Researcher: An exposed phenylalanine on one helix marks this site on a bacterial peptidyl-prolyl cis-trans isomerase. The binder is a 69-residue helical minibinder.

Target: MAIDPSKHYTATIVTDKGEITLQLFADKAPQTVNNFVFLARQGFYDGVTFHRVIRGFMAQTGDPTGTGAGGPGYTFADEFSPDLKHDGPGVVSMANSGPNTNGSQFFITYAAQPHLDGVHTVFGKVTAGMDVLEKLTPRDPQQNPNAPPGDRIRTIRITEE

Starting binder: MKLTPEEIEELFREFQKELGRELTKEERRELLVEYAYMYTYIKLNNLKYYYKEGFKKVFEKLKEKFLKR

The two are predicted to dock like this:
């Protein structure tokens, strides 16, 4: 493992519109957080865009191709916890294409999405920068597949304590 | 064909052994991103039986590129 699940992990998503700070739930979703931290530390997310940003729903990112179909070349199992739900804004959760298809894509909620509970792995929450998240340019590829690229992640910094 | 963070670390070590040097951070990132593009291309074109060959091609392409540095 790249992480110690007994430690506290914070991620800072750096964008041109500001920083978004996440607490990561390494104790409840250790494999998911391990994957996210590994990719972040390798710079995998550097330059990746928020390719799907739907107001009132969520902001989605983590695909270096920007198509919504991309990932890190592997998938891994879901890590559901009864304590971790899509119960408000700022929930950080894995995108997928069905059971046990987690890769690199993740989303952050703008509002509660309880229909996603038990379907998407929650692995963190926003602790600062919801105002930055709200400034991201809306982008819906289903409505306009030729839209210009979304807001870019410059890098994701990981802090371990 | 099955790539985990641990198997990606093994891929980095294999690459470094063939190069005779350590990969830079940018080269590790470049490798991961190129694999993601190849994976996505294969997935979008329903070419799943070509993942092994596609990943092999990425490996050989980047090895040639990195040896020239």
């Amino acid at each position: 493992m790249a992480i110690d699940p007994s430690k506290h992990y914070t991620a800072t998503i750096v964008t041109d519109k500001g920083e978004i700070t996440l607490q990561l739930f390494a104790d409840k979703a250790p494999q998911t957080v391990n994957n996210f931290v590994f990719l972040a530390r390798q710079g995998f997310y550097d330059g990746v865009t928020f390719h799907r940003v739907i107001r009132g729903f969520m902001a989605q990112t983590g695909d270096p191709t920007g198509t919504g179909a991309g990932g890190p070349g592997y998938t891994f199992a879901d890590e559901f916890s009864p304590d971790l739900k899509h119960d408000g804004p700022g929930v950080v959760s894995m995108a997928n294409s069905g059971p046990n298809t987690n890769g690199s894509q993740f989303f952050i909620t703008y509002a509660a999405q309880p229909h996603l509970d038990g379907v998407h792995t929650v692995f963190g929450k926003v602790t600062a920068g919801m105002d930055v998240l709200e400034k991201l340019t809306p982008r819906d590829p289903q409505q306009n597949p030729n839209a210009p690229p979304g807001d870019r992640i410059r890098t994701i910094r990981i802090t371990e304590e | 064909m099955k790539l985990t963070p641990e198997e990606i670390e093994e891929l980095f070590r294999e690459f470094q052994k063939e190069l005779g040097r350590e990969l830079t951070k940018e080269e590790r990132r470049e490798l991961l991103v190129e694999y993601a593009y190849m994976y996505t291309y294969i997935k979008l074109n329903n070419l799943k039986y070509y993942y092994k060959e596609g990943f092999k091609k990425v490996f050989e392409k980047l090895k040639e590129k990195f040896l020239k540095r």

Modeller: That is target Phe38, which meets the binder's first helix, while the second helix lies along neighbouring loops. Every structure and outcome here is a computed prediction, with nothing measured in a lab. Each trial makes swaps in the baseline, the best binder so far.

Researcher: Binder Leu3, in the opening loop, rests on target Tyr74, and Arg28 in the second helix grazes target Gln42. Does binding survive p.Leu3Glu with p.Arg28Gln?

Modeller: It is predicted to weaken, so the baseline stays. Glu3 leaves Tyr74 and hydrogen-bonds to the target's Met1 backbone, while Gln28 still grazes Gln42. Losing nonpolar cover on the tyrosine may be the cost.

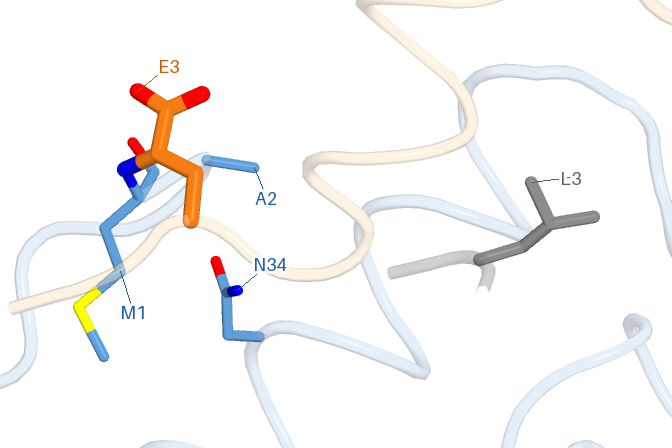
The p.Leu3Glu swap near target Met1, Ala2 and Asn34, with the old binder overlaid on the new pose; old side chains are gray, new ones orange and target residues blue. Only one of the repeated predictions is pictured each time, with dashes for its possible hydrogen bonds; some don't hold up in repeat predictions, and the text doesn't count them.

Researcher: What happens with p.Leu3Phe and p.Leu32Ala? Leu3 touches target Tyr74, and Leu32, in the second helix, touches target Gln42 and Phe44.

Modeller: Predicted binding drops sharply, and the binder cannot be placed reliably. Alanine probably leaves a hollow over Phe44, though the swaps cannot be separated.

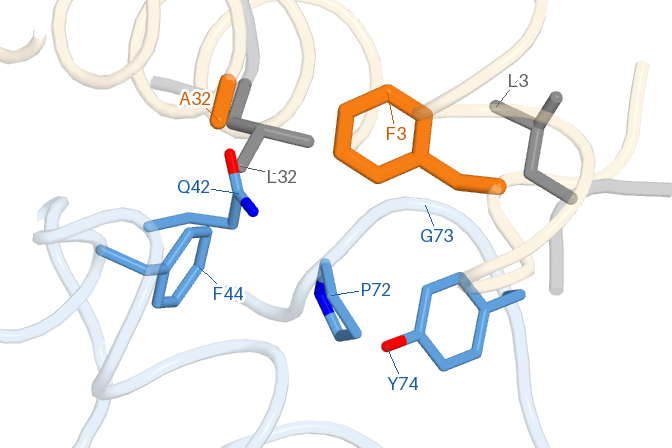
The p.Leu3Phe and p.Leu32Ala swaps with target Gln42, Phe44 and Pro72 to Tyr74.

Researcher: Binder Thr4 skims target Tyr74, Ile8 meets Phe38, and Lys43 hydrogen-bonds to the Ala69 backbone. How does p.Thr4Ser, p.Ile8Leu and p.Lys43Arg rank?

Modeller: Below the baseline in predicted binding. Those contacts all persist, and Leu8 also reaches Tyr74, so they don't explain the decline.

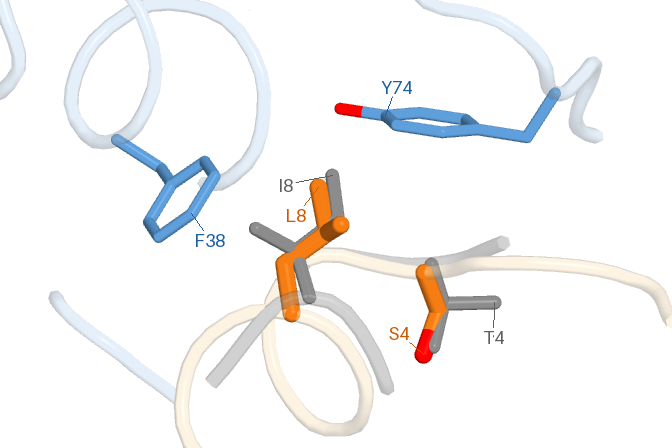
The p.Ile8Leu and p.Thr4Ser swaps beside target Phe38 and Tyr74.

Researcher: Binder Tyr37, in the second helix, lies against target Pro64 and Thr65 and hydrogen-bonds to the Pro64 backbone. Does binding hold with p.Tyr37Trp, plus p.Ile8Val beside target Phe38?

Modeller: Yes, it is predicted to be about the same, and the baseline stands. Trp37 keeps only Thr65, while Val8 touches Phe38 and Tyr74. A broad ring may compensate for the lost bond.

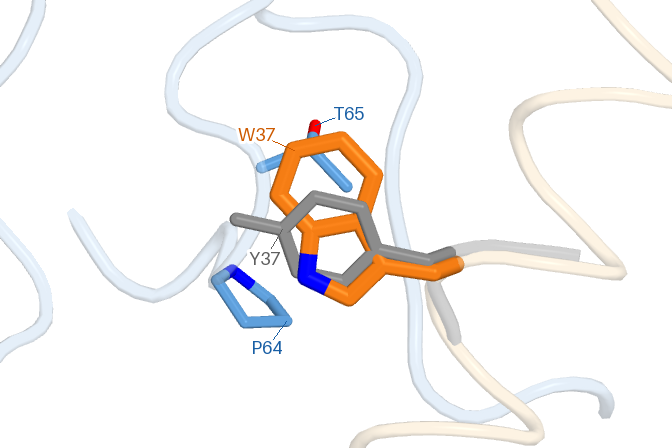
The p.Tyr37Trp swap beside target Pro64 and Thr65.

Researcher: What about p.Leu3Tyr, p.Leu23Met and p.Tyr35Phe? Leu3 rests on target Tyr74, and the other two have no lasting target contact.

Modeller: Binding likely goes up, and this becomes the baseline. Tyr3 stays on Tyr74, Phe35 brushes target Pro72, and Met23 stays clear. Binder Pro5 and Glu6 gain contacts with target Asn35 and Met1 respectively. Ring pairing may help, but no swap is isolated.

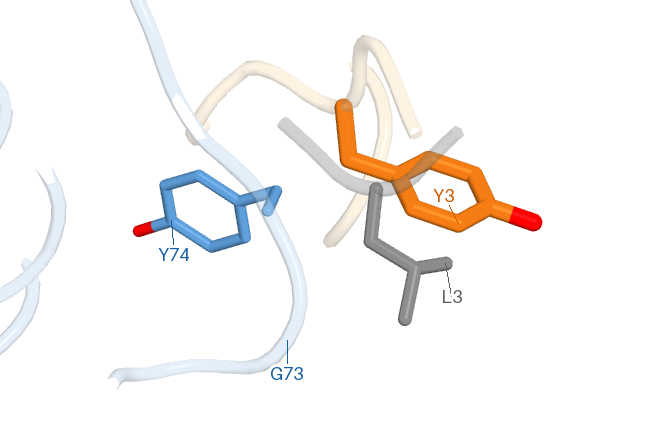
The p.Leu3Tyr swap near target Gly73 and Tyr74.

Researcher: Binder Phe15, in the first helix, and Tyr49, in a loop, make no regular target contact. Where does p.Phe15Met with p.Tyr49Glu rank?

Modeller: Above the baseline in the predictions, so both carry forward. Neither new residue engages the target, and the newly gained contacts at Pro5 and Glu6 fade. The interface offers no explanation; the effect may lie in the binder's fold.

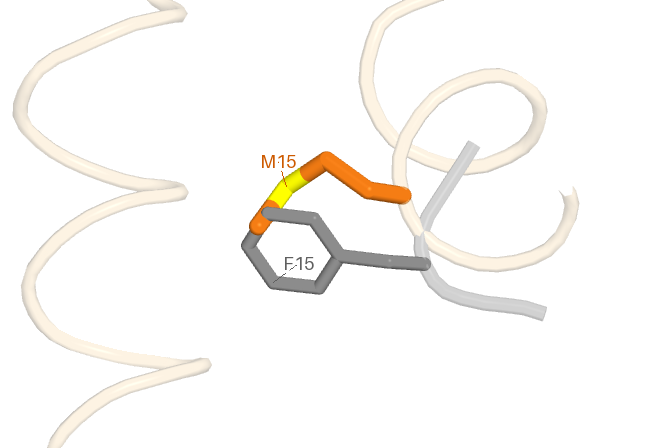
The p.Phe15Met swap, with no target residue close enough to draw.

Researcher: Binder Glu6 hydrogen-bonds to the target's Met1 backbone, Leu32 covers Gln42 and Phe44, and Val33 skims Phe44 and Pro64. Does binding withstand p.Glu6Ile, p.Leu32Met and p.Val33Ala?

Modeller: No, it is predicted to weaken greatly. Met32 keeps leucine's partners, but Ile6 and Ala33 lose theirs, and binder Arg29 loses its hydrogen bonds to the target's Gly43 and Asp46 backbones. The second helix may sit less snugly.

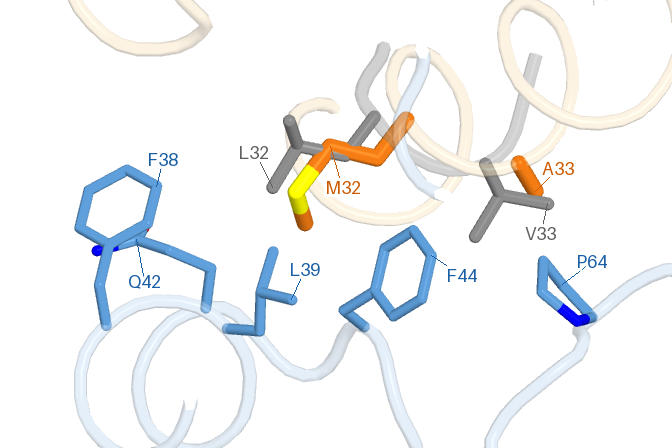
The p.Leu32Met and p.Val33Ala swaps with target Phe38, Leu39, Gln42, Phe44 and Pro64.

Researcher: What follows from p.Arg28Ile, p.Tyr37Leu and p.Phe55Leu? In this baseline Arg28 hydrogen-bonds to target Gln42, Tyr37 holds Pro64 and Thr65, and Phe55, in the third helix, lies over Gly73.

Modeller: Binding likely falls a long way. Ile28 touches Gln42 without a hydrogen bond, Leu37 retains only Thr65, and Leu55 loses Gly73. Gains elsewhere, including binder Tyr51 bonding to the Gly73 backbone, apparently cannot offset those losses.

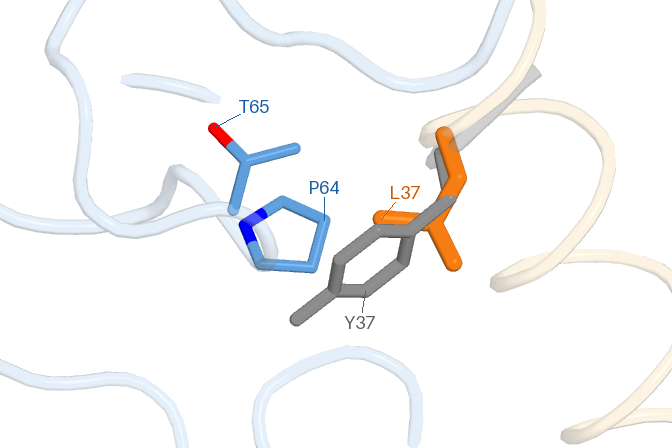
The p.Tyr37Leu swap next to target Pro64 and Thr65.

Researcher: Binder Thr4 grazes target Tyr74, and Ala36, in the second helix, sits against target Phe44 and Pro64. How does p.Thr4Arg with p.Ala36Arg compare?

Modeller: Far below the baseline in predicted binding, with no trustworthy arrangement of the complex. I suspect a long, charged arginine cannot fit alanine's close, nonpolar spot, though Arg4 may contribute.

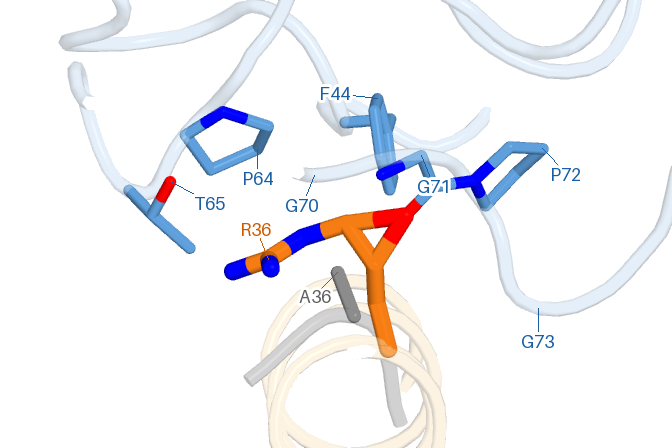
The p.Ala36Arg swap with target Phe44, Pro64, Thr65 and Gly70 to Gly73.

Researcher: Does binding survive p.Arg29Thr and p.Tyr37Met? Arg29 bonds to the target backbone at Gly43 and Asp46, and Tyr37 at Pro64.

Modeller: No, a large loss is predicted. Thr29 bonds to the Gln42 backbone instead, and Met37 touches only Thr65. Threonine probably lacks arginine's reach to the backbone oxygens, and methionine offers neither ring nor hydroxyl.

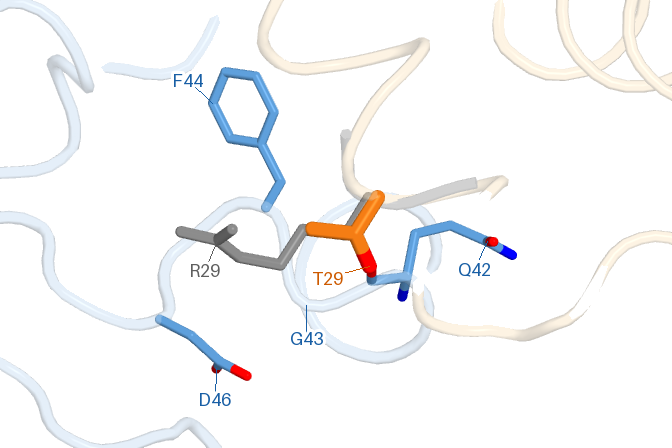
The p.Arg29Thr swap near target Gln42, Gly43, Phe44 and Asp46.

Researcher: Binder Pro5 touches target Phe38 and Tyr74, Glu6 bonds to target Met1, and Phe55 covers Gly73. What happens with p.Pro5Asp, p.Glu6Ile and p.Phe55Tyr?

Modeller: Binding likely stays put, as does the baseline. Asp5 and Ile6 are out of contact, but Tyr55 bonds to the Gly73 backbone and the binder's own Met1 reaches target Asn35 and Phe38. Gains may balance losses. It also suggests p.Glu6Ile alone does not explain the earlier drop.

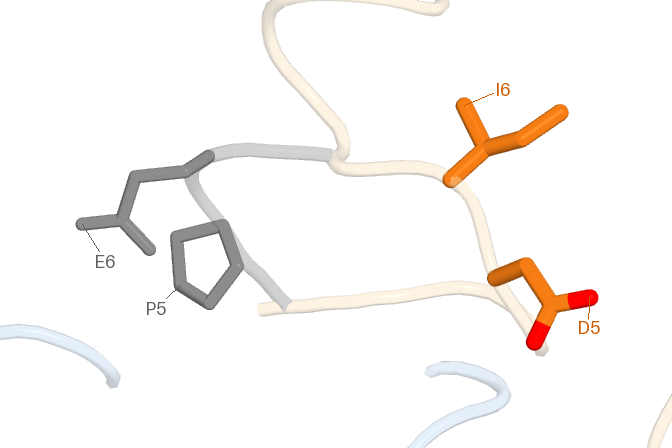
The p.Pro5Asp and p.Glu6Ile swaps, with the old binder overlaid on the new pose and no target residue near enough to draw.

Researcher: How do you rank p.Lys2Leu, p.Pro5Leu and p.Glu9Lys? Lys2 has no stable partner, Pro5 meets target Phe38 and Tyr74, and Glu9 meets Phe38.

Modeller: Higher in predicted binding, making a new baseline. Leu2 reaches Tyr74, Leu5 touches both rings, and Lys9 stays on Phe38. Binder Ile8 shifts from Phe38 to Tyr74, and Glu6 loses its bond. More hydrocarbon against the exposed rings plausibly helps.

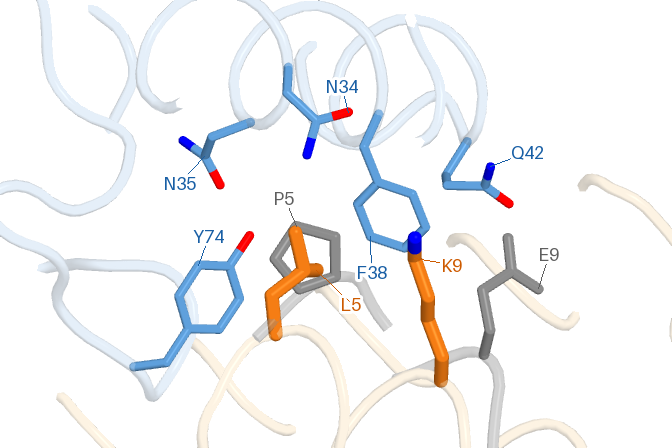
The p.Pro5Leu and p.Glu9Lys swaps with target Asn34, Asn35, Phe38, Gln42 and Tyr74.

Researcher: Binder Ile42 in the second helix, Lys48 in the following loop and Lys61 in the third helix all lack persistent target contacts. Does binding hold with p.Ile42Leu, p.Lys48Met and p.Lys61Glu?

Modeller: Yes, and it is predicted to improve, so these join the baseline. None engages the target. Binder Tyr51 gains a bond to the target's Gly73 backbone, while binder Ala36 and Tyr39 lose Pro64 and Gly70 respectively. Any benefit is probably indirect.

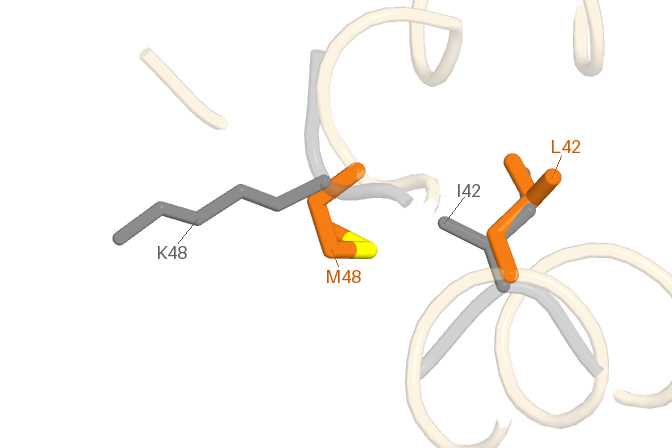
The p.Ile42Leu and p.Lys48Met swaps, with no target residue within drawing range.

Researcher: What comes of p.Leu5Tyr, p.Lys25His and p.Arg28Met? Leu5 spans target Phe38 and Tyr74, Lys25 leans on target Gln42, and Arg28 hydrogen-bonds to it.

Modeller: Binding likely goes down steeply. Tyr5 keeps both rings and adds a bond to target Asn34, and His25 still meets Gln42, but Met28 only grazes it. The lost arginine bond is a suspect, as with isoleucine, though tyrosine's bulk could matter too.

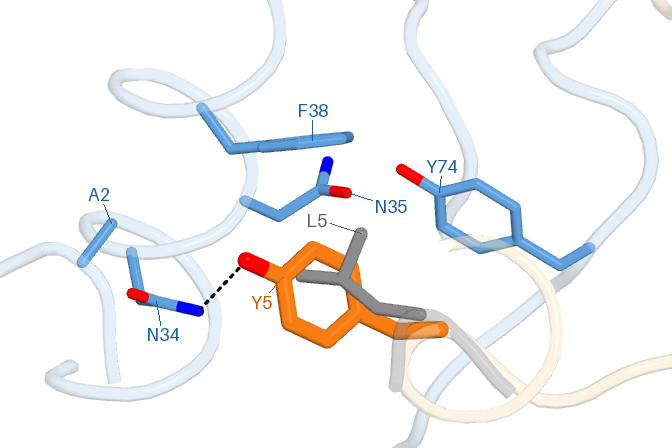
The p.Leu5Tyr swap with target Ala2, Asn34, Asn35, Phe38 and Tyr74.

Researcher: Binder Leu2 now touches target Thr75, Lys9 touches Phe38, and Val33 skims Phe44 and Pro64. Where does p.Leu2Lys, p.Lys9Glu and p.Val33Leu stand?

Modeller: Level in the predictions, so the baseline remains. Lys2 just brushes Thr75, Glu9 keeps Phe38, and Leu33 presses against Phe44 and Pro64, while binder Tyr37 loses its hydrogen bond. Undoing two earlier swaps hints that Leu5 matters most in that trio, unless Leu33 masks a loss.

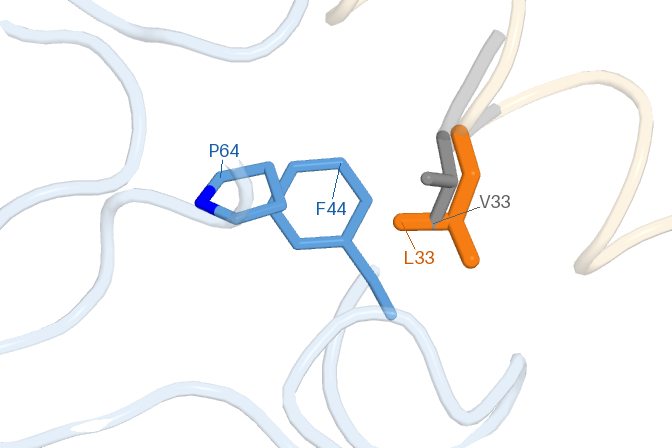
The p.Val33Leu swap beside target Phe44 and Pro64.

Researcher: Does binding survive p.Leu32Ile, p.Tyr37Ser and p.Tyr39His? Leu32 now touches target Phe38, Gln42 and Phe44, Tyr37 holds Pro64 and Thr65, and Tyr39 lies along Gly71 and Gly73.

Modeller: It is predicted to weaken. Ile32 keeps only Phe44, Ser37 loses contact, and His39 keeps only Gly73. Binder Lys25 gains a salt bridge to target Asp46, but the reduced packing seems to outweigh it.

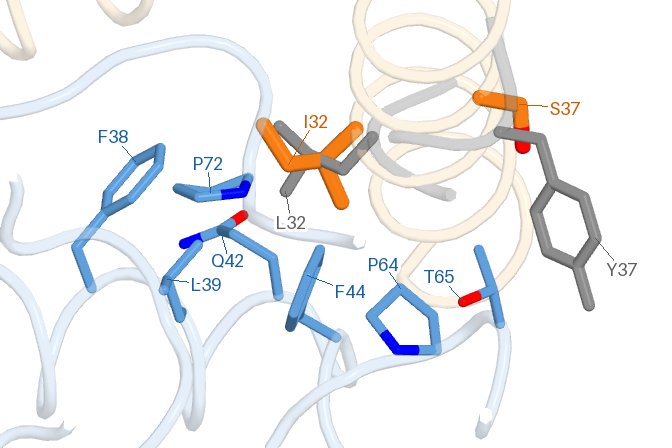
The p.Leu32Ile and p.Tyr37Ser swaps with target Phe38, Leu39, Gln42, Phe44, Pro64, Thr65 and Pro72.

Researcher: Binder Tyr3 now only skims target Tyr74 and Thr75, and Lys9 lies against Phe38. What happens with p.Tyr3Gln and p.Lys9Ile?

Modeller: Binding likely drops sharply. Both keep the same partners, but binder Leu5 loses target Tyr74 and binder Phe55 loses Gly73. The binder may have shifted, though the contacts hardly explain so large a fall.

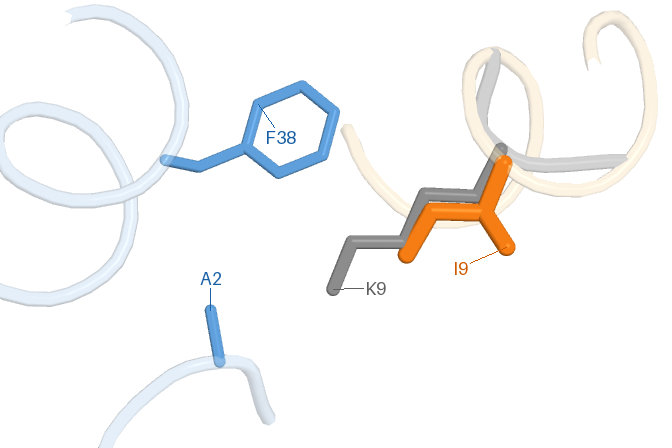
The p.Lys9Ile swap near target Ala2 and Phe38.

Researcher: Which design is best overall?

Modeller: The baseline carrying p.Lys2Leu, p.Leu3Tyr, p.Pro5Leu, p.Glu9Lys, p.Phe15Met, p.Leu23Met, p.Tyr35Phe, p.Ile42Leu, p.Lys48Met, p.Tyr49Glu and p.Lys61Glu. It ranks far above the start in predicted binding, with a confidently modelled interface.

Final binder: MLYTLEEIKELFREMQKELGREMTKEERRELLVEFAYMYTYLKLNNLMEYYKEGFKKVFEELKEKFLKR

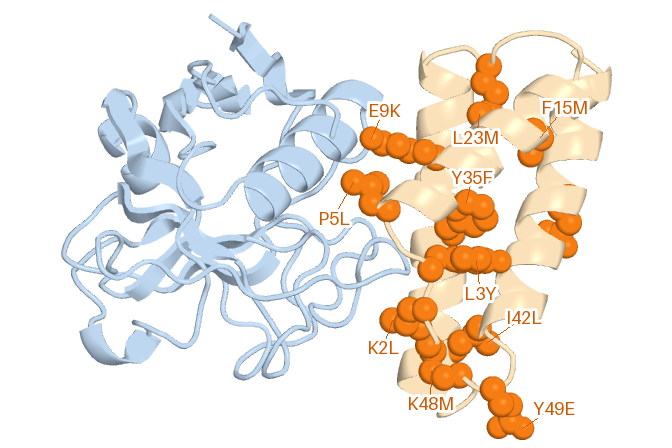
The final complex, with the target pale blue, the binder pale orange and side chains that differ from the start as orange spheres.

Researcher: So what does this target want?

Modeller: With the caveat that swaps always come in groups, the predictions favor nonpolar cover for target Phe38 and Tyr74 from binder Leu5, Ile8 and Phe12, with Tyr3 nearby. Binder position 9 accepts lysine or glutamate. Over target Phe44, they favor leucine at binder 32 and a small residue at 36.

The polar anchors are binder Arg28 to target Gln42, and binder Arg29 to the Gly43 and Asp46 backbones. Binder 37 suits a large aromatic beside target Thr65. Along the target's glycine-rich loop, from Ala69 to Gly73, the favored design places Tyr39, Thr40, Lys43, Leu44, Tyr51 and Phe55.

The predictions argue against replacing those arginines or Leu32, crowding position 36, removing the ring at 37, or putting glutamate or glutamine at 3. Positions outside the interface also deserve attention, since changes there can raise predicted binding.